Q: How can a nanobody grip a site where aromatic and aliphatic side chains, which favor burial, lie among charged ones that need water or a polar partner? The target is the large ribosomal subunit protein uL23 N-terminal domain-containing protein, from eukaryotes.

Target sequence: MAPKPAAKVTKGAKDKKADVTAKAKKAALANKKGTAGKSAIKIRTKVHFFRPKTRTYKRDPLYARRSAPRLNKLDHFAVIKFPLTTESAMKKIEDNNTLVFIVETRANKSQIKAAVRKLYEIQADKINTLIRPDGSKKAYVRLTSDYDALDVANKIGII

Starting nanobody: DVQLVESGGGLVQPGGSLRLSCAASGFISGINKMGWFRQAPGKEREFIGAIFVEYGITYYEVSEKGRFTISRDNSKNTLYLQMNSLRPEDTAVYYCAALVMYSPGYSEYYWGQGTLVTVSS

Predicted complex (target, then binder):
């Protein structure tokens, strides 16, 4: 009554070999065709509208947007207002190779870095900024290892 | 509320020297720093150098280092620009500027009228 299960074991091994062969043929077909035969149109079932991607063109102007260049009101003269000489600022000079300046509130870190380089001929490694309660911007300008903040402060006359 | 008056401009031959002056009046106690700019015809106004008034420290645009010297007479509130080895390309209107601090978060620029320097033979 139960001697017939043996045939399924043989079928199982044969089916596994056929499955591997079918897998190999499927993989070969995918390699050969790549993405050919796949629809380029993606069907979307969400309620949300997706703005279609349209052709964009490179700007190819026939005339300048400005005939005269703008005056840069935030030059390096305006960016750095004055160095701080407080006890905490002096500690930063000695301990952390860092100069402390009060800078223009509208100045960003890149403008501060360029201004310090132009004015004091030093290279900043890292610049941290904060807004003091009185509305001024304080900048901690850490120098690269090539520069000693104490020597620079002495040259500037802070010390 | 600060007035700046430049003087000392004029015609000078190439290789010559000239000393510009800038007298400050008005709210002079608020002056944080003073500086010199110039504007050649058809060019942007360019920075030459400046002095921090409180500390007496001078600094210069790198390209101008060596020929120009900035100094200040604190008793007269007068800024000076000594220009040496003048070249025809130094021909410009020279402006004095002051950065005035009214409060730690508020400052204003003030400009003088300018003085013309002409370098030609």
């Amino acid at each position: 009554m139960a001697p017939k299960p043996a045939a399924k074991v043989t079928k199982g091994a044969k089916d596994k070999k056929a499955d591997v062969t079918a897998k190999a043929k499927k993989a070969a077909l995918a390699n050969k065709k790549g993405t050919a035969g796949k629809s380029a149109i993606k069907i979307r079932t969400k309620v949300h509208f997706f703005r279609p991607k349209t052709r964009t063109y490179k700007r190819d102007p026939l005339y300048a947007r400005r005939s005269a260049p703008r005056l840069n009101k935030l030059d390096h003269f305006a960016v750095i207002k004055f160095p701080l000489t407080t006890e905490s600022a002096m500690k930063k000079i000695e301990d952390n190779n860092t100069l402390v300046f009060i800078v223009e509130t509208r100045a960003n870190k890149s403008q501060i870095k360029a201004a310090v380089r132009k004015l004091y001929e030093i290279q900043a490694d890292k610049i941290n900024t904060l807004i003091r309660p009185d509305g001024s911007k304080k900048a901690y300008v850490r120098l690269t290892s090539d520069y000693d903040a104490l020597d620079v402060a002495n040259k500037i006359g802070i010390i | 509320d600060v007035q700046l008056v430049e003087s000392g401009g004029g015609l000078v031959q190439p290789g010559g020297s000239l000393r510009l002056s800038c007298a400050a009046s008005g709210f002079i106690s608020g002056i944080n720093k003073m500086g010199w700019f110039r504007q050649a015809p058809g060019k942007e106004r360019e920075f030459i150098g400046a002095i921090f008034v409180e500390y007496g420290i001078t600094y210069y645009e790198v390209s101008e280092k060596g020929r120009f010297t900035i100094s200040r007479d604190n008793s007269k509130n007068t800024l000076y620009l000594q220009m040496n080895s003048l070249r025809p390309e130094d021909t410009a209107v020279y402006y004095c500027a002051a950065l005035v601090m009214y409060s730690p978060g508020y400052s204003e620029y003030y400009w003088g009228q300018g003085t013309l320097v002409t370098v030609s033979s």

A: Comparing each design with the incumbent, the best so far, offers clues. All structures and binding effects here are computed predictions, not laboratory measurements. Mutations are always in the nanobody, and numbering is sequential along each chain, not by an antibody scheme.

Q: What happens with Ala50 to Phe in CDR2 and Pro104 to Asn in CDR3?

A: Predicted affinity decreases. In the start, Ala50 lies against target Phe77 and Pro104 against target Asp134. The variant cannot be placed reliably. A ring at position 50 might crowd Phe77, but either mutation could be responsible.

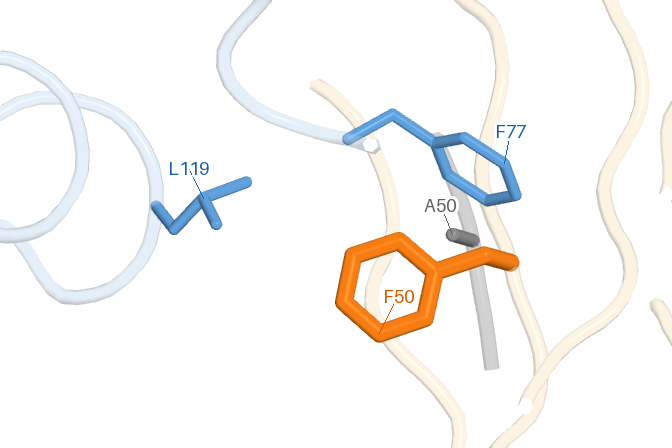
Ala50 to Phe near target Phe77 and Leu119, with the old side chain gray, the new one orange and target residues blue. The close-ups each come from a single predicted structure, whose polar contacts are dashed; only those that persist from model to model count as bonds in the text.

Q: And Lys33 to Ile in CDR1, with Pro104 to His?

A: This is a poorer predicted binder than the start, with no dependable pose. Lys33 rests on target Phe77 and hydrogen-bonds to the target backbone at Phe77 and Ile80. Isoleucine's side chain cannot make those bonds, though replacing the proline may also matter.

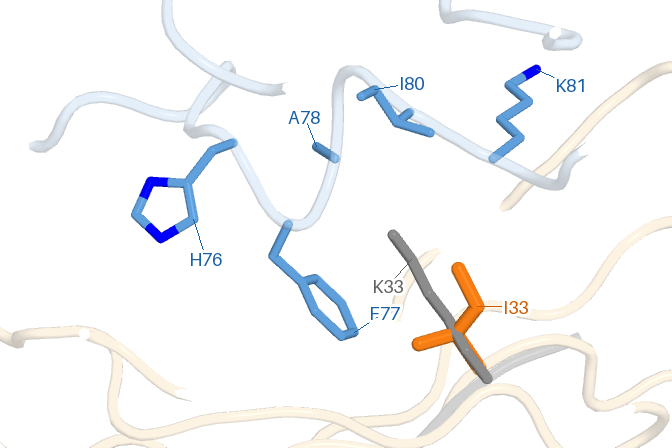
Lys33 to Ile, overlaid on the earlier pose, near target Phe77 and Ile80.

Q: What if Lys33 to Ile comes with Asn32 to Trp instead?

A: It also underperforms in silico, and its placement is uncertain. Asn32 only grazes target Lys81 and Phe82. Two setbacks sharing Ile33 suggest that the lysine's bonds matter, without isolating them.

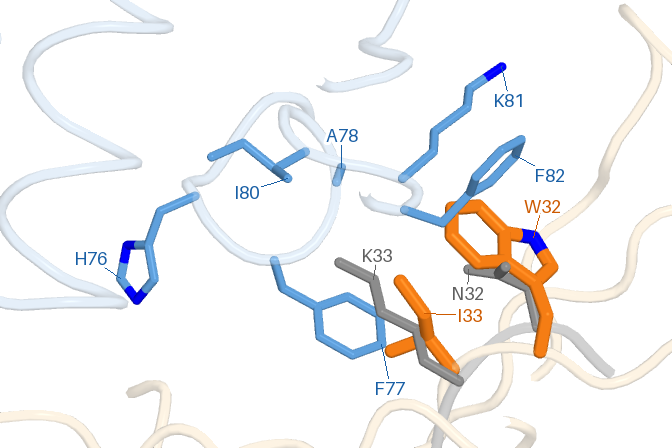
Lys33 to Ile and Asn32 to Trp, overlaid on the earlier pose, near target Phe77, Ile80, Lys81 and Phe82.

Q: How about Tyr55 to Thr in CDR2 and Tyr109 to Arg in CDR3?

A: Predicted affinity is far higher, and this design becomes the incumbent. Tyr109 hydrogen-bonds to target Asp75 and the Ala78 backbone, and packs against Phe77 and Ala78. Arg109 keeps the Phe77 contact and forms a salt bridge with Asp75, so its long stem and charged tip seem to suit an acid beside a ring. Thr55 gives up tyrosine's contact with target Pro83. Elsewhere, the nanobody's Pro104 backbone gains a hydrogen bond to target Lys81, while its Phe47 loses some packing. Neither mutation can take sole credit.

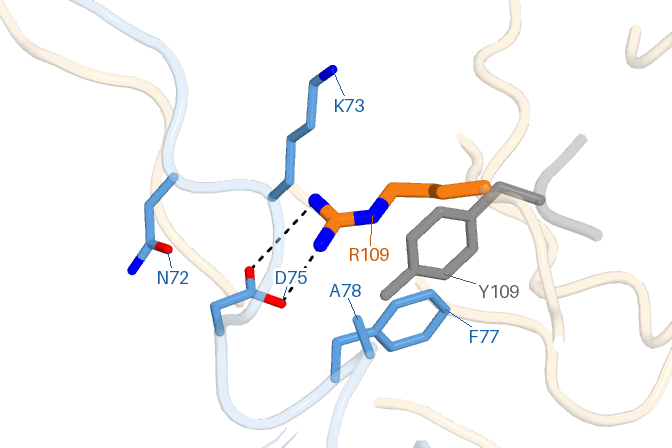
Tyr109 to Arg near target Asp75, Phe77 and Ala78.

Q: What does Glu108 to Pro do in CDR3?

A: Predicted affinity is about unchanged, so the incumbent stays. Neither residue has a lasting contact with the target. Neighboring nanobody Ser107 switches its hydrogen bond from target Glu104 to Lys81, perhaps an even trade.

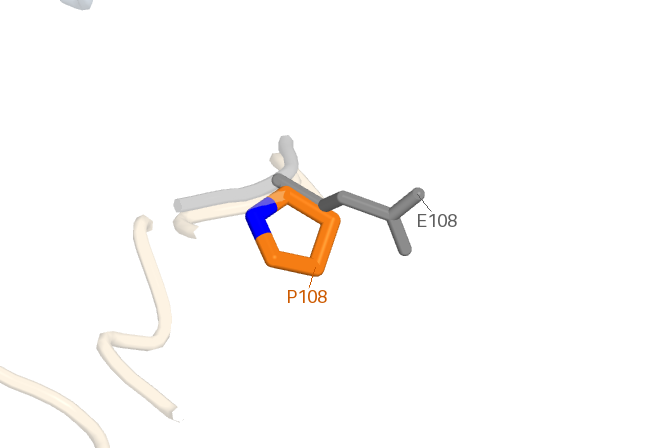
Glu108 to Pro, with no target residue close enough to draw.

Q: And Tyr59 to Arg in CDR2, with Ser107 to Asp?

A: The pair is predicted to weaken binding greatly, leaving no trustworthy pose. Tyr59 sits against target Leu119, and Ser107 bonds to target Glu104. A charge beside leucine and an acid facing another acid are both plausible penalties.

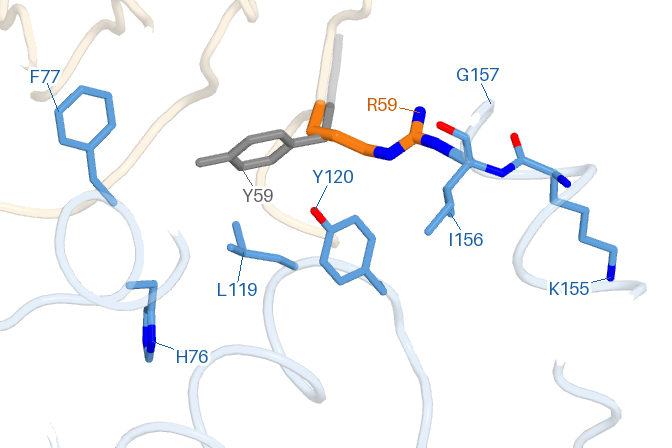
Tyr59 to Arg near target His76, Phe77 and Leu119.

Q: What about Ile57 to Phe in CDR2 and Met101 to Leu in CDR3?

A: This design outperforms the incumbent in silico, and both mutations carry forward. Where Ile57 meets only target Gly157, Phe57 reaches Tyr120, Lys155 and Ile156. Leu101 keeps methionine's contact with target Lys81 and adds Phe82. Nanobody Phe52 also gains target Leu119. Broader nonpolar packing may outweigh the losses, which include the Pro104 backbone bond.

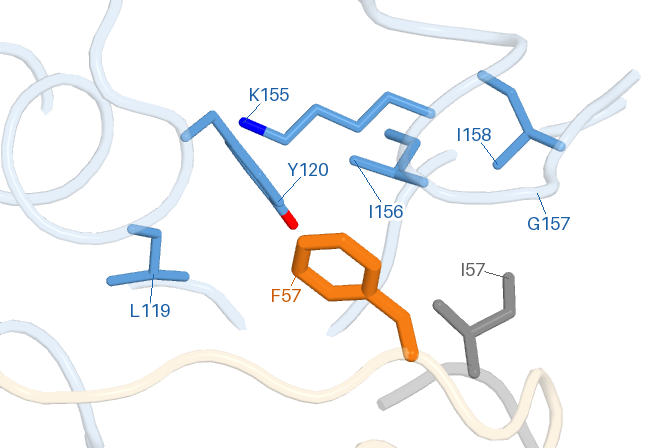
Ile57 to Phe near target Tyr120, Lys155, Ile156 and Gly157.

Q: What does the reversal, Phe57 to Ile, do alone?

A: Predicted affinity is lower. Isoleucine touches target Ile156 and Gly157 but misses Tyr120 and Lys155, and nanobody Phe52 loses target Leu119. Since Leu101 remains, this isolates a benefit from phenylalanine.

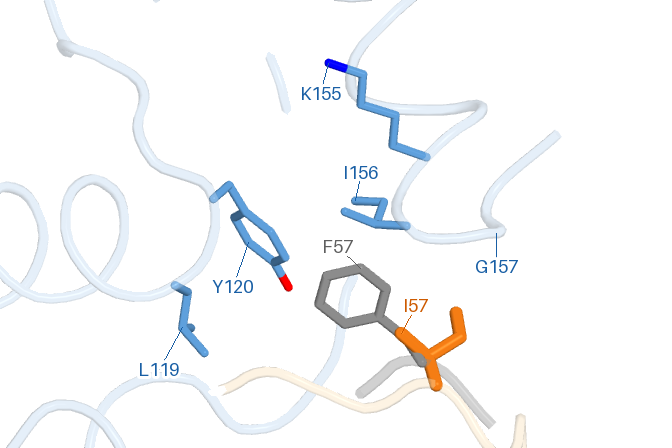
Phe57 to Ile near target Tyr120, Ile156 and Gly157.

Q: And Phe57 to Val?

A: Valine also makes a poorer predicted binder. It merely brushes target Ile156, and is probably too short to span the patch that the ring covers.

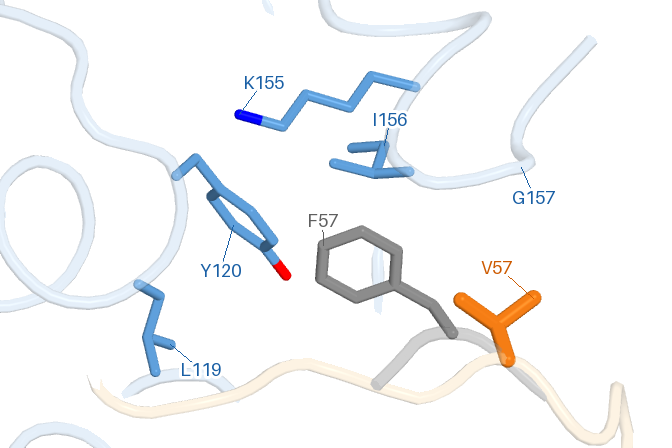
Phe57 to Val near target Tyr120, Lys155 and Ile156.

Q: How does Phe57 to Tyr fare with Pro104 to Asp?

A: It roughly matches the incumbent in silico and is not kept. Tyr57 retains target Tyr120 and Ile156 and hydrogen-bonds to the Leu119 backbone. Asp104 hardly reaches target Asp134, while the nanobody's Gly105 backbone gains a bond to target Lys81. This fits an aromatic preference at 57, although opposing effects could cancel.

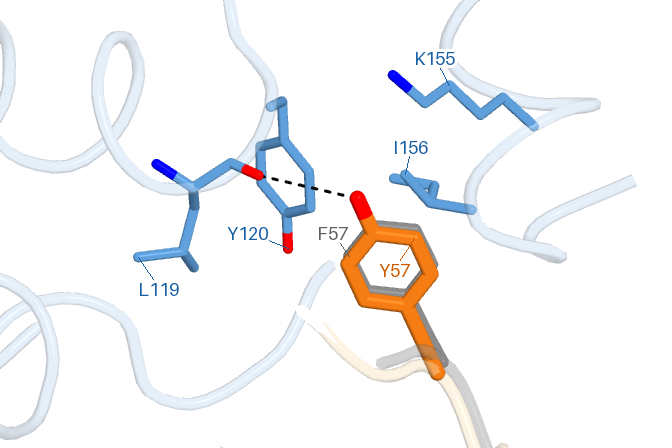
Phe57 to Tyr near target Leu119, Tyr120 and Ile156.

Q: What about Gly35 to Glu in CDR1?

A: Predicted affinity decreases sharply, and no reliable pose emerges. Gly35 lies just within reach of target Phe77. Glutamate probably forces bulk and charge into a tight, nonpolar space.

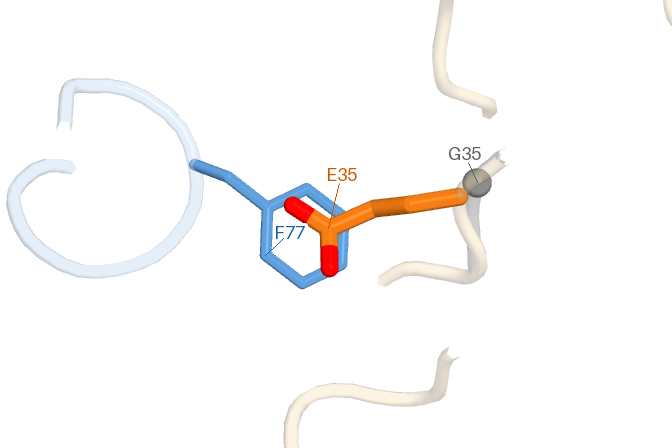
Gly35 to Glu, overlaid on the earlier pose, beside target Phe77.

Q: And Tyr106 to Ile with Ser107 to Phe, both in CDR3?

A: That is a far poorer predicted binder. Ile106 loses tyrosine's faint contact with target Lys81. Phe107 trades serine's bond to target Glu104 for packing on Lys81 and Phe82. Other packing shifts both ways, and nanobody Asn32 loses its bond to the target's Lys81 backbone. The new nonpolar contacts apparently cannot repay the losses.

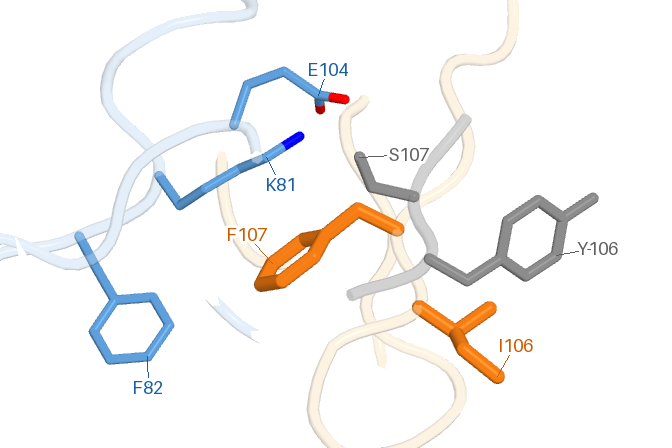
Tyr106 to Ile and Ser107 to Phe near target Lys81, Phe82 and Glu104.

Q: What does Gly105 to Asp do in that loop?

A: It is predicted to strengthen binding and joins the incumbent. Glycine skims target Lys81, Thr105, Gly135 and Ser136, whereas aspartate settles against Gly135. No salt bridge appears, so the contacts explain the gain only partly.

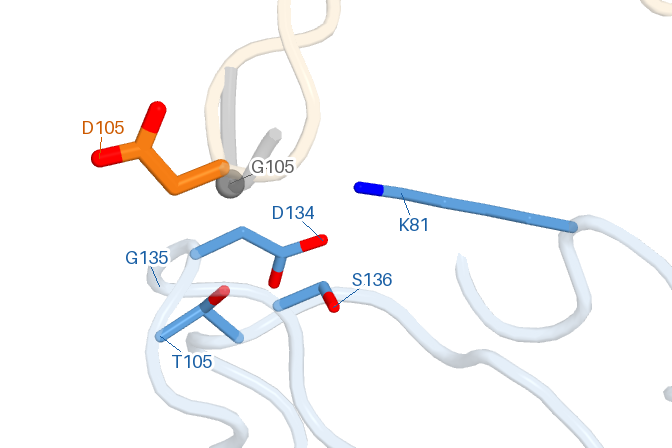
Gly105 to Asp near target Lys81, Gly135 and Ser136.

Q: How about Pro104 to Gly with Arg109 to Lys?

A: Predicted affinity is much lower. Lys109 preserves the salt bridge to target Asp75 and the Phe77 contact. However, Gly104 loses target Asp134, and nanobody framework residue Trp111 loses target Leu71. A floppier loop or the loss of arginine's broad, flat tip could contribute.

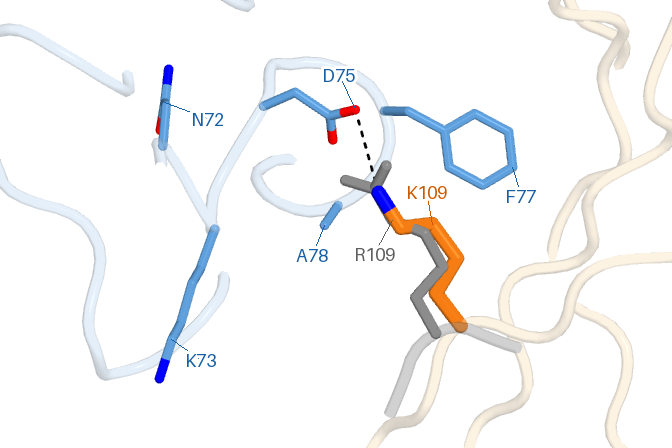
Arg109 to Lys near target Asp75 and Phe77.

Q: And Gly35 to Asn with Tyr59 to Trp?

A: The design underperforms heavily in silico and cannot be positioned with confidence. In the incumbent, Tyr59 lies against target His76 and Leu119, and Gly35 borders target Phe77. Both mutations add bulk, so crowding at either spot is plausible.

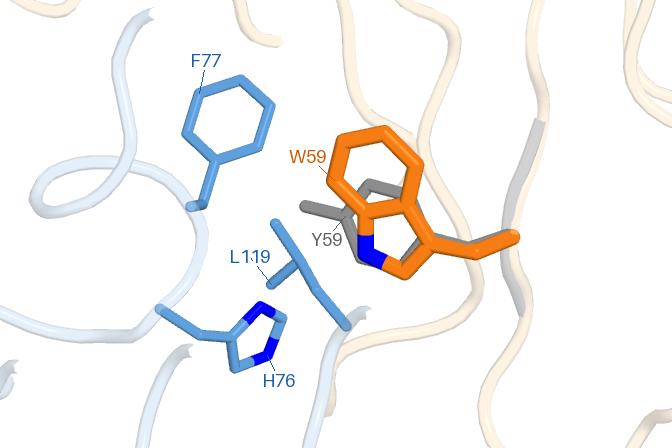
Tyr59 to Trp, overlaid on the earlier pose, near target His76, Phe77 and Leu119.

Q: What about Met34 to Glu in CDR1, with Phe57 to Val?

A: Together they are predicted to weaken binding. Position 34 scarcely meets target Phe77 either way. Val57 loses target Tyr120 and only grazes Ile156, while nanobody Trp111 loses target Leu71. This agrees with valine's earlier result, though Glu34 may contribute.

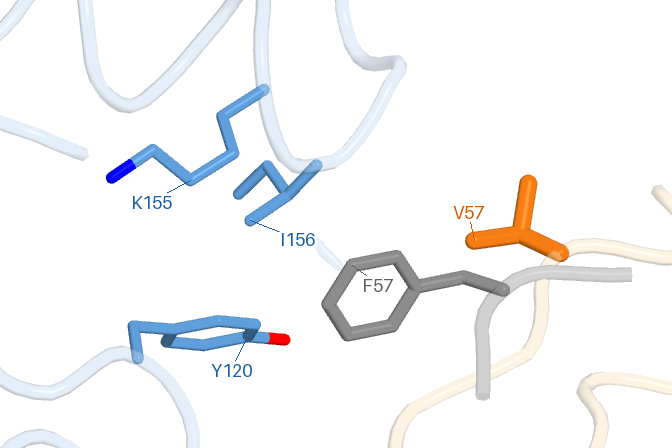
Phe57 to Val near target Tyr120, Lys155 and Ile156.

Q: Which design ranks highest overall?

A: The one combining Tyr55 to Thr, Ile57 to Phe, Met101 to Leu, Gly105 to Asp and Tyr109 to Arg. It is a far better predicted binder than the start, with moderate confidence in its modelled interface.

Its sequence: DVQLVESGGGLVQPGGSLRLSCAASGFISGINKMGWFRQAPGKEREFIGAIFVETGFTYYEVSEKGRFTISRDNSKNTLYLQMNSLRPEDTAVYYCAALVLYSPDYSERYWGQGTLVTVSS

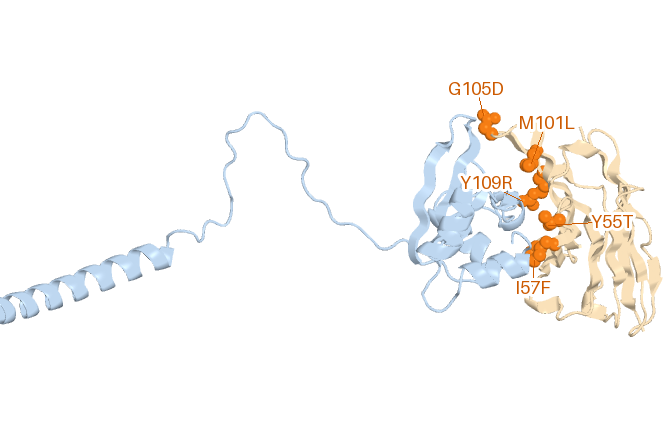
The whole final complex, with the target pale blue, the nanobody pale orange and side chains that differ from the start as orange spheres.

Q: So what does this target want from a binder?

A: The predictions favor enclosing target Phe77 with nanobody Lys33, Phe37, Ala50, Ala97, Leu99 and Arg109, with glycine leaving room at 35. They favor an aromatic ring at 57 against target Tyr120 and Ile156, and aspartate over glycine at 105. The top design also sets Tyr59 against target His76 and Leu119, and Leu101 against target Lys81 and Phe82.

Its polar anchors include Asn32 and Lys33 to the target backbone, Ser107 to target Glu104, and salt bridges from Arg109 to target Asp75 and Glu61 to target Lys118, though none is mutated alone.

The predictions most directly disfavor glutamate at 35 and valine or isoleucine at 57. Paired mutations also caution against enlarging Ala50 or replacing Lys33, Tyr59, Ser107 or Arg109.